An aspartate in a loop of the bacterial ribonuclease VapC stood out at this site, since both chains of the starting antibody Fv converged on it. The structures and binding effects described here came from computed predictions, and none was measured.

Target sequence: MNKFVLDASVVLAFLNREPGFETIAALLEEAAISAVNVAEAATKLADKGANRIQETIRELKLEIMDFDEHLAYRAAALRRATRKTGLSLGDRACLATAQKLGVPAVTADRKWAQLRLDVEIQVVR

Starting design: VH: QVQLQESGPGLVKPSQTLSLTCSFSGFSLTTSNVGVGWIRQPSGKGLEWLAHISDRGIDLYNPSLKSRLTISKDTSKNQVSLKITSVTAADTAVYFCARRAGEGLGWNSWGQGTLVTVSS VL: DIQMTQSTSSLSASVGDRVTITCRASQSVYGDLNWYQQKPGKAVKLLIYWASKLHSGVPSRFSGSGSGTDYTLTISSLQQEDFATYFCQQTLELPYTFGQGTKLEIK

Co-folded model of the target and the binder:
Amino acid sequence: MNKFVLDASVVLAFLNREPGFETIAALLEEAAISAVNVAEAATKLADKGANRIQETIRELKLEIMDFDEHLAYRAAALRRATRKTGLSLGDRACLATAQKLGVPAVTADRKWAQLRLDVEIQVVR
Amino acid sequence: QVQLQESGPGLVKPSQTLSLTCSFSGFSLTTSNVGVGWIRQPSGKGLEWLAHISDRGIDLYNPSLKSRLTISKDTSKNQVSLKITSVTAADTAVYFCARRAGEGLGWNSWGQGTLVTVSS
Amino acid sequence: DIQMTQSTSSLSASVGDRVTITCRASQSVYGDLNWYQQKPGKAVKLLIYWASKLHSGVPSRFSGSGSGTDYTLTISSLQQEDFATYFCQQTLELPYTFGQGTKLEIK
């Protein structure tokens, strides 16, 4: 059973060995990620000229969650509460997936700490 | 076995602050993604969600009442408290506390409720 | 705020009947809808979450369905212990509003 849902920033922070990298390594073993956030992370890796992107992400062994119609509208509903913080559709997909699974959403983006949402948010450094 | 019990003053005068306590057993606010909230029911009317607080202390409030509500927790005592300031007769209701855990946003365990009457 | 309307305040049925209780939202809630059972002197029970998912320990005769603005709770074969008041609740956006309730009485 997955205990966390990660956003793209956590995946990228891990792959780039950013601050909080060691904490992220422990989370990966029990984490899920939205397919939307996989697309976001993969896009950023491609933008930097990375090769073997699919293999790199696959080796993290995350459970990749489909982003279905129910989650799409839940992500839309989150827009009002997250507009001032400037969260993307990908960020709201992560939050919606975490709400569906009933587990914390985990991010490397410190702006999420200010959110007052019906989902637990964990910020890694 | 999960149990929740509300306690309150029974009677409060208008303009005063209503304080309620939820004491619970069979779970702790140390488990991830667990919350305790407050729902009220005026006599002969429907249910109204007021507030909830998570294991990490993240509080959410009904926007129409937010300026008058404060929810807090004491994890060591397994208690959650609600304060409602500047009460009027409209705040007369049965007050329930309830637990939320697991999938969805459902209130899956409730207390029996405590009646609070606001009267001069 | 999203208003939840249960147009039927009271319903009578016999043991063994199939019963439906309806709930309408003032705007689409996209399956973010729960059902609860309230009996006098008893704790409120969650029955259904996310429109159709059965909460643990709830008998399989209870089911939920619907989409958009229109949702139903169905009891496929009514039992004596099922007389109660039933509430719907939307959980799409704050405040998480409830319907006014439908009282189910057993003939």

Numbering is sequential along each chain. Binder residues are marked VH or VL, and unmarked residues belong to the target.

That aspartate, Asp118, formed a salt bridge with VH Arg100 and hydrogen bonds with VH His52 and VL Tyr96. The first and second VH binding loops engaged the nearby Arg116 and Glu120, while VL covered a helical surface bearing His70, Tyr73 and Arg74. Each variant was compared with the working design, the best one up to that point.

For VH G57W, predicted binding to the target was steady. The glycine in CDR-H2 had no lasting contact, whereas tryptophan lay against Val119 and Glu120 and hydrogen-bonded to the Val119 backbone. The contacts did not explain why this brought no gain, and the change was not kept.

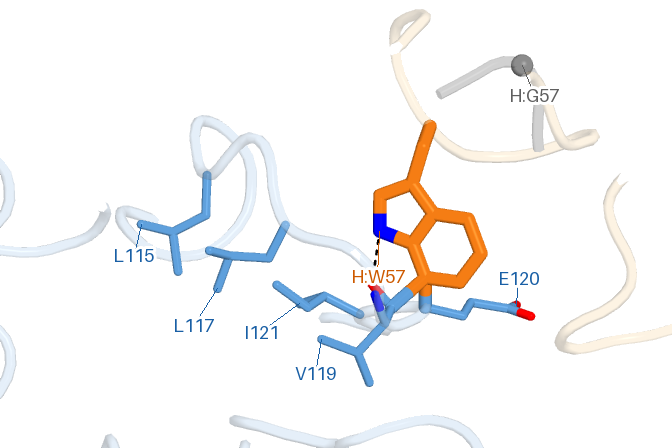
VH G57W beside Val119 and Glu120, with the old binder laid onto the new pose, the old residue in gray, the new in orange and target residues in blue. In every panel, a dashed line is a polar contact in that particular model; some don't hold up in repeat predictions, and the text doesn't count them.

VH R56M with VH D59W, applied to this binder, was predicted to yield a far looser binder. VH Arg56 had formed a salt bridge with Glu120, and VH Asp59 with Arg116. The variant could not be placed reliably, perhaps because neutral side chains no longer complemented those charges, and it was dropped.

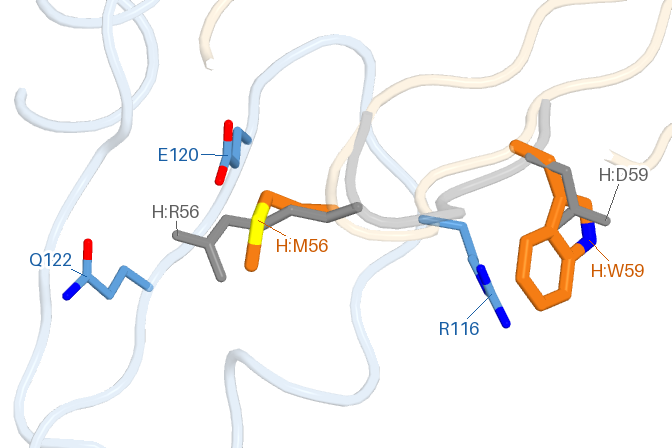
VH R56M and VH D59W, laid onto the earlier pose, near Arg116, Glu120 and Gln122.

VH N33Y with VH D55Y on the target: a probable wash, as modelled. In CDR-H1, VH Asn33 had hydrogen-bonded to the Gly102 backbone and, through its own backbone, to Glu120. Tyrosine there rested against Phe4 and Pro104 instead. VH Tyr55 replaced a negative charge near Glu120 with packing. Glu120 gained a hydrogen bond from VH Ser54 but lost VH Ser32 and VH Arg56 as partners. Gains and losses may have cancelled, and the starting design stayed.

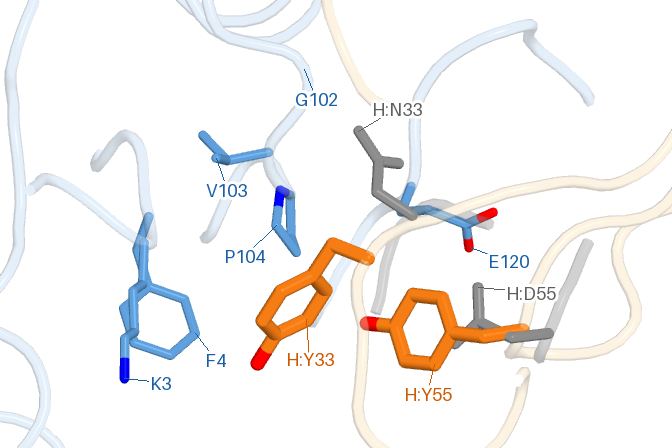
VH N33Y and VH D55Y with Phe4, Gly102, Pro104 and Glu120.

For VH N33D with VH L60Y, predicted binding was far lower. VH Asn33 had linked Gly102, Val103 and Glu120, and VH Leu60 had rested on Arg116 and Asp118. No dependable pose emerged. An added acid near Glu120 or a bulky ring near Asp118 could have been responsible, and both were discarded.

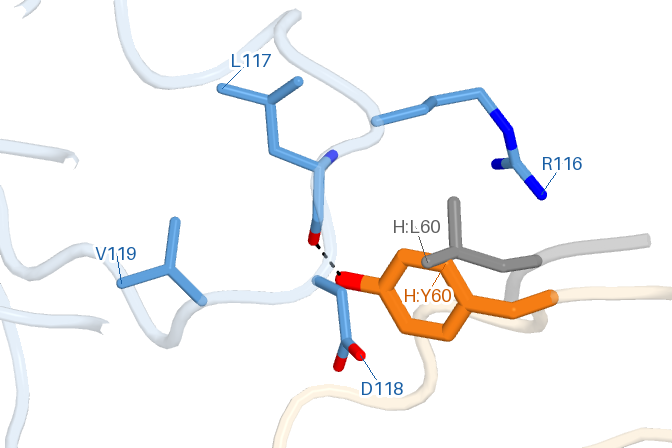
VH L60Y beside the target segment from Arg116 to Val119.

VH N33Y, applied alone, was predicted to yield a looser binder. The model gave no trustworthy arrangement to replace the asparagine's bonds with Gly102 and Glu120. The result suggested that VH D55Y had offset a cost of this tyrosine in the earlier pair. The asparagine was retained.

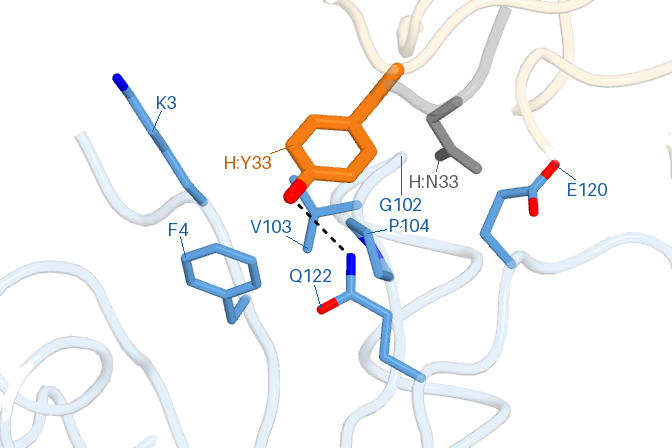
VH N33Y near Phe4, Gly102, Pro104 and Glu120.

VH E103P with VL Y30F on the target: a probable improvement in predicted binding. In CDR-H3, the glutamate had made no persistent contact, while proline settled against Gly102 and Asp118. In CDR-L1, phenylalanine kept the tyrosine's contact with Tyr73 and its backbone hydrogen bond to His70, and added packing against Glu69 and His70. VL Trp50 gained Leu101 and lost His70, and VH packing on Val103 and Arg116 diminished. Removing an acid near Asp118 may have helped, as may a less polar ring on the helix, but neither change was tested alone. Both entered the working design.

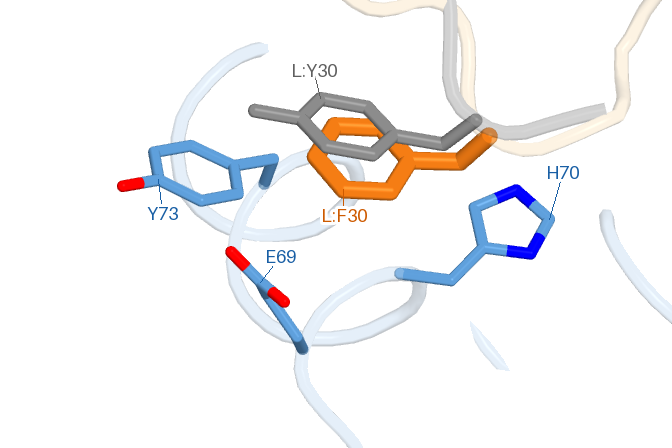
VL Y30F with Glu69, His70 and Tyr73, the old binder laid onto the new pose.

For VH R56F with VH L60S, computed binding was far lower. The arginine had paired with Glu120, and the leucine had covered Leu117 and Asp118. The variant's placement was too uncertain to interpret, though losing both a complementary charge and nonpolar cover was a plausible cause. Neither change was kept.

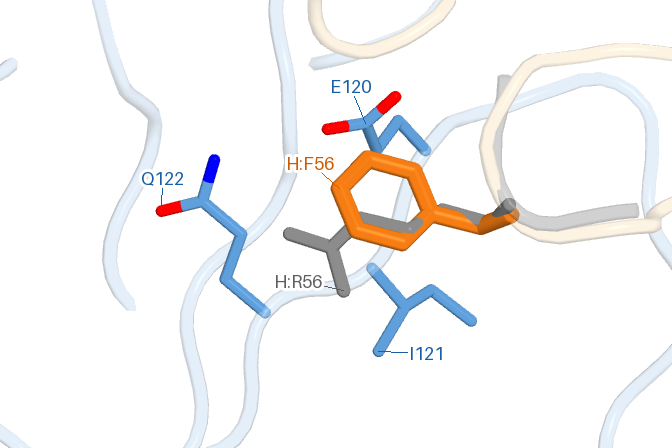
VH R56F, laid onto the earlier pose, near Glu120, Ile121 and Gln122.

VH D55E with VH D59R, applied to the working design, was expected to yield a far looser binder. No reliable complex was obtained. Glutamate preserved the negative charge that had sat near Glu120, while arginine turned the salt-bridge partner of Arg116 into a like charge. The reversal seemed the likelier cause, although it was not isolated, and the pair was rejected.

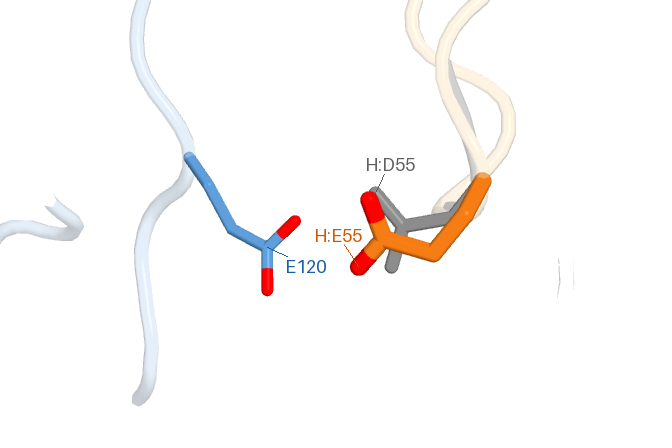
VH D55E, laid onto the earlier pose, beside Glu120.

VH G35R on the target: a probable improvement, by prediction. The glycine in CDR-H1 had no stable contact, but arginine reached Asp118 and formed a salt bridge alongside that of VH Arg100. VH Asn33 gained packing on Glu120, while VH Pro103 drew away from Gly102 and Asp118. A long, positive side chain apparently suited this acidic loop well enough to outweigh that loss. The change joined the working design.

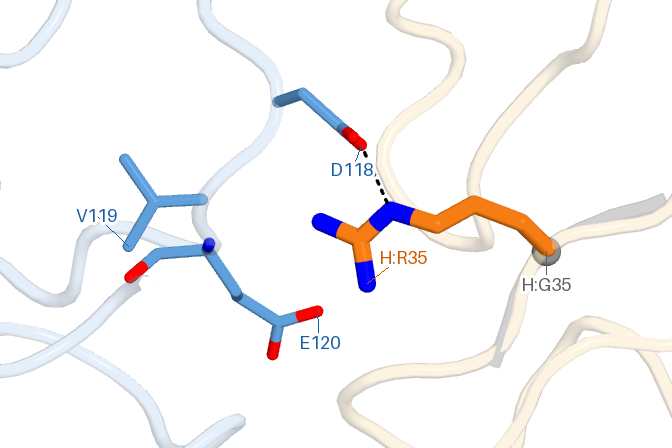
VH G35R with Asp118, Val119 and Glu120.

For VH G57W with VL T91F, predicted binding was lower. Where glycine had only grazed Arg116, tryptophan hydrogen-bonded to the backbones of Leu117 and Val119 and lay along Val119, Glu120 and Ile121. In CDR-L3, VL Phe91 kept the threonine's backbone bond to Arg74. VH Arg56, however, lost its bond to the Ile121 backbone. The tryptophan's earlier neutrality cast suspicion on the phenylalanine, but the background had since changed. Neither was adopted.

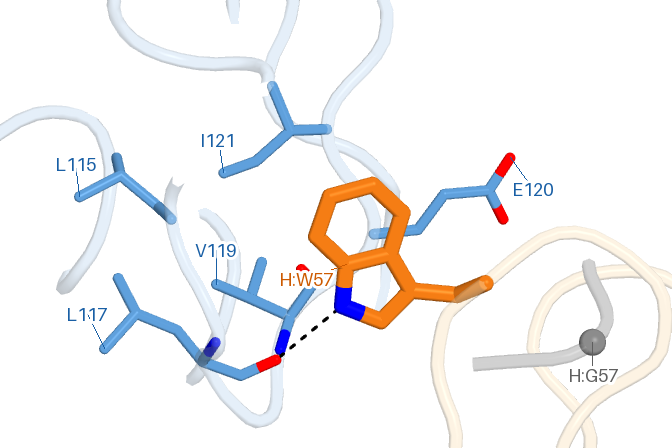
VH G57W with Leu117, Val119, Glu120 and Ile121, the old binder laid onto the new pose.

VH N33Y, applied to the updated working design, was predicted to yield a far looser binder. The asparagine's hydrogen bonds with Gly102 and Glu120 gave way to glancing contact, and VL Trp50 left Leu101. The ring probably could not reproduce the close polar fit of the small amide, which was retained.

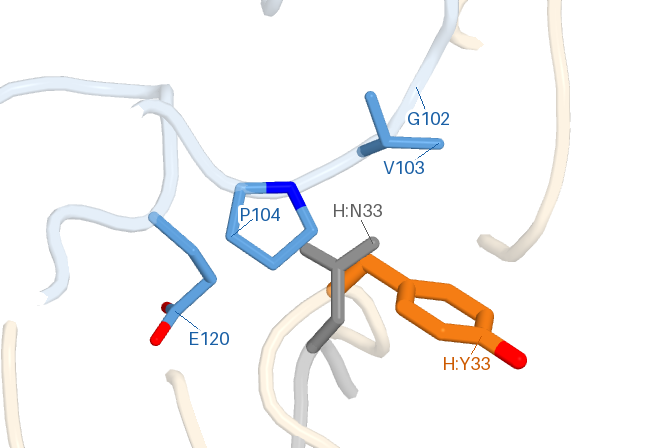
VH N33Y beside Gly102, Val103, Pro104 and Glu120.

VH I58P with VH P103D on the target: a probable impairment, as computed. VH Pro58 touched Arg116 as the isoleucine had, and VH Asp103 lost the proline's faint contact with Leu101. Among the shifts nearby, VH Ser32 lost its hydrogen bond to Glu120. Proline may have strained CDR-H2, or restoring an acid to CDR-H3 may have been unfavorable. The pair was set aside.

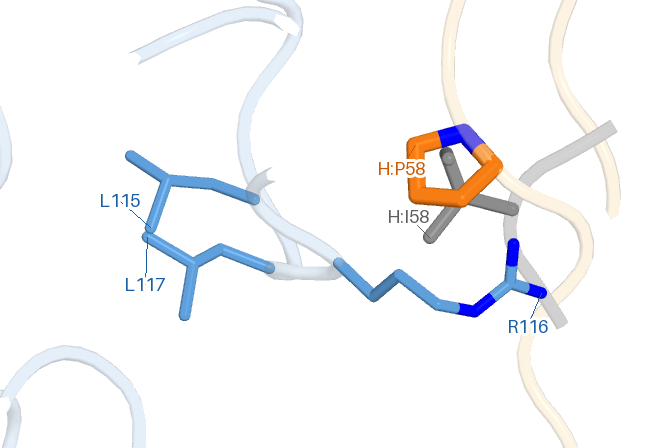
VH I58P near Leu115, Arg116 and Leu117.

For VH S32Y with VL Y96H, modelled binding was lower. The serine had hydrogen-bonded to Glu120, and VL Tyr96 had both bonded to and covered Asp118. Their replacements only brushed those acids, and VH Asn33 lost its backbone bond to Glu120. Both new side chains could donate hydrogen bonds, so unsuitable reach was a likely explanation. Neither was kept.

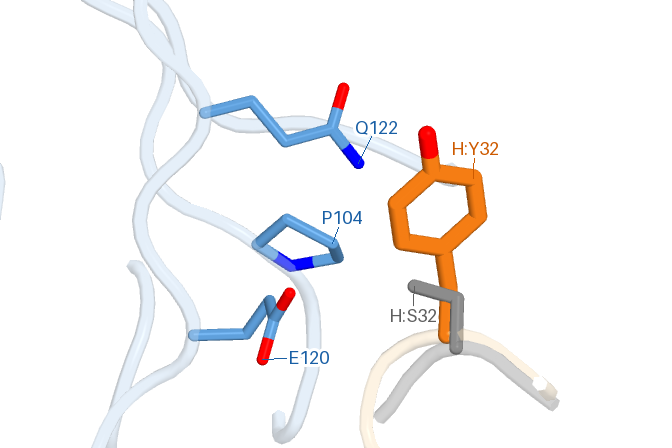
VH S32Y with Pro104, Glu120 and Gln122.

VL A51N was predicted to yield a binder equivalent to the working design. Neither alanine nor asparagine at this CDR-L2 position made sustained contact with the target, which probably explained the lack of effect. Alanine stayed.

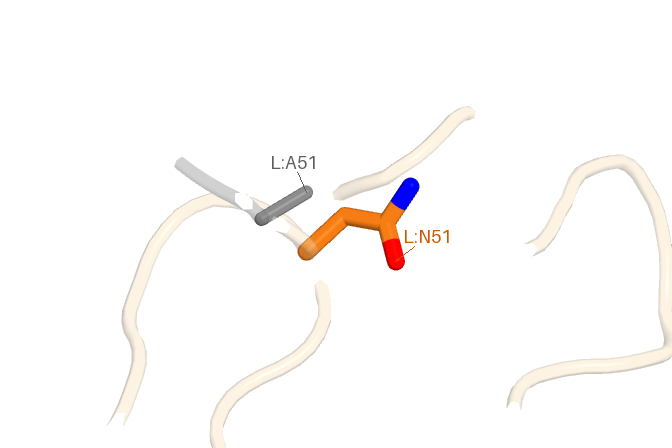
VL A51N, with no target residue close enough to be drawn.

VH L60A with VL T91V on the target: a probable impairment of predicted binding. Alanine lost the leucine's contact with Asp118, while valine preserved the backbone bond to Arg74. VL Phe30 lost its packing on Glu69 and His70, and VL Trp50 traded Leu101 for His70 and Lys100. Reduced cover of Asp118 or the rearrangement along the helix could have accounted for the result, and both changes were dropped.

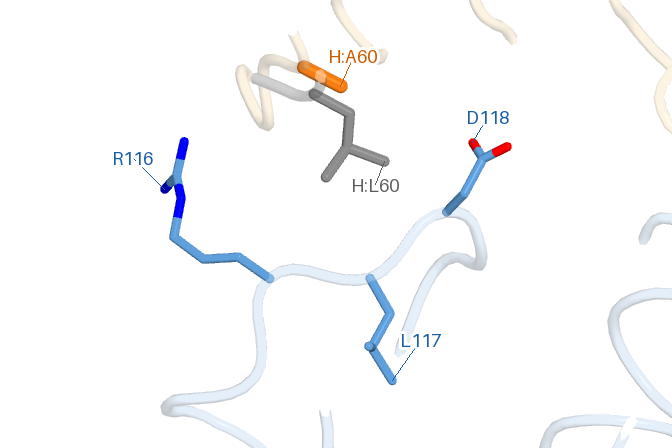
VH L60A beside Arg116, Leu117 and Asp118.

For VH S32N with VL Y96N, expected binding was lower. The hydroxyl-bearing originals had bonded to Glu120 and Asp118 respectively, but the asparagines made only marginal contact. VH Arg56 also lost Ile121, and VL Trp50 lost Leu101. As with the earlier pair at these positions, polarity alone seemed insufficient, and the working design stood.

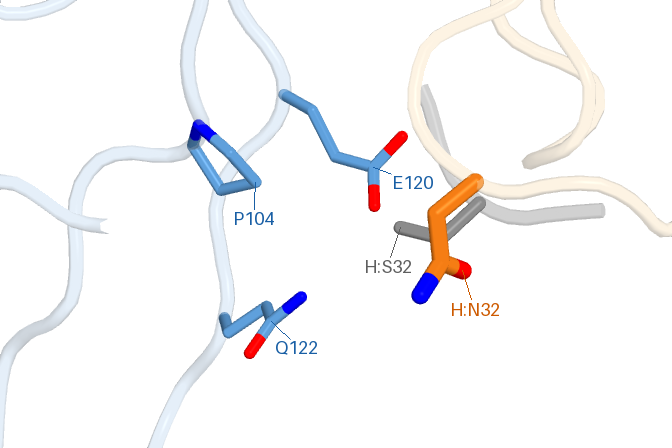
VH S32N near Pro104, Glu120 and Gln122.

VL F30S with VL T91R, applied to this binder, was predicted to yield a far looser binder. Serine made a backbone hydrogen bond to His70 but gave up the ring's packing across Glu69, His70 and Tyr73. Arginine put a positive charge beside Arg74 in place of the threonine's backbone bond, and VL Asp32 lost its bond to His70. Lost packing and repulsion may both have contributed, and neither change was kept.

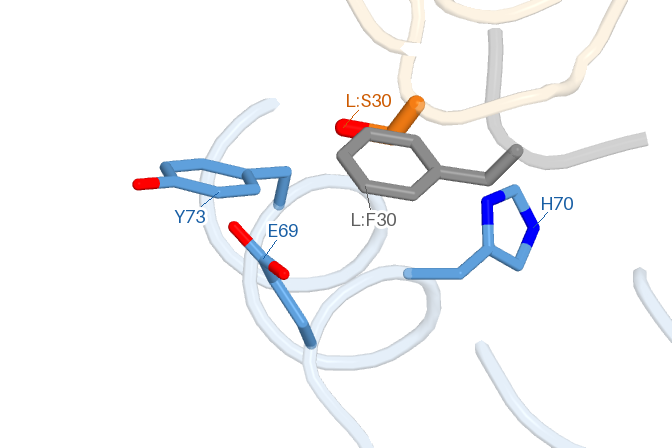
VL F30S with Glu69, His70 and Tyr73.

The best design overall carried VH G35R, VH E103P and VL Y30F. Its predicted binding was far better than that of the start, with moderate confidence in the modelled interface.

Final design: VH: QVQLQESGPGLVKPSQTLSLTCSFSGFSLTTSNVRVGWIRQPSGKGLEWLAHISDRGIDLYNPSLKSRLTISKDTSKNQVSLKITSVTAADTAVYFCARRAGPGLGWNSWGQGTLVTVSS VL: DIQMTQSTSSLSASVGDRVTITCRASQSVFGDLNWYQQKPGKAVKLLIYWASKLHSGVPSRFSGSGSGTDYTLTISSLQQEDFATYFCQQTLELPYTFGQGTKLEIK

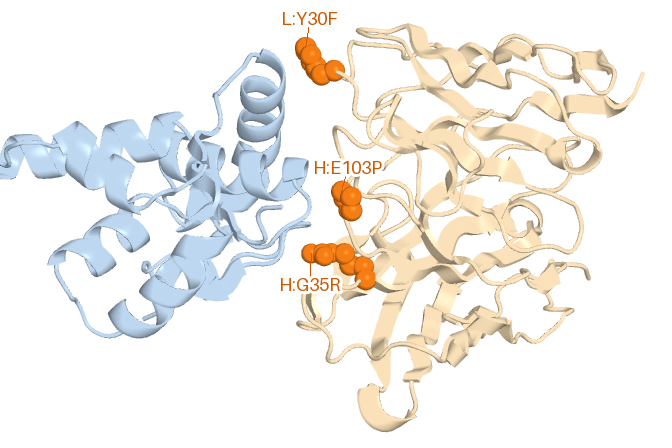
The whole final complex, with the target in pale blue, the binder in pale orange and the side chains that differ from the start as orange spheres.

The predictions favored surrounding Asp118 with positive charge from VH Arg35 and VH Arg100, hydrogen bonds from VH His52 and VL Tyr96, and nonpolar cover from VH Leu60. VH G35R was the only gain over a working design traced to a single change. Near Gly102 and Glu120 they favored the small polar VH Ser32 and VH Asn33, supported by VH Arg56, with the acidic VH Asp59 facing Arg116. On the helical side they favored aromatic rings at VL Phe30 and VL Trp50, and the acidic VL Asp32 and compact VL Thr91 beside Arg74.

They argued against tyrosine alone at VH position 33. Less directly, since the evidence came from paired changes, they also disfavored removing the complementary CDR-H2 charges, placing arginine opposite Arg116 or Arg74, and shrinking VH Leu60, VL Phe30 or VL Tyr96. Extra contact alone, as tryptophan supplied at VH position 57, was not enough to improve predicted binding.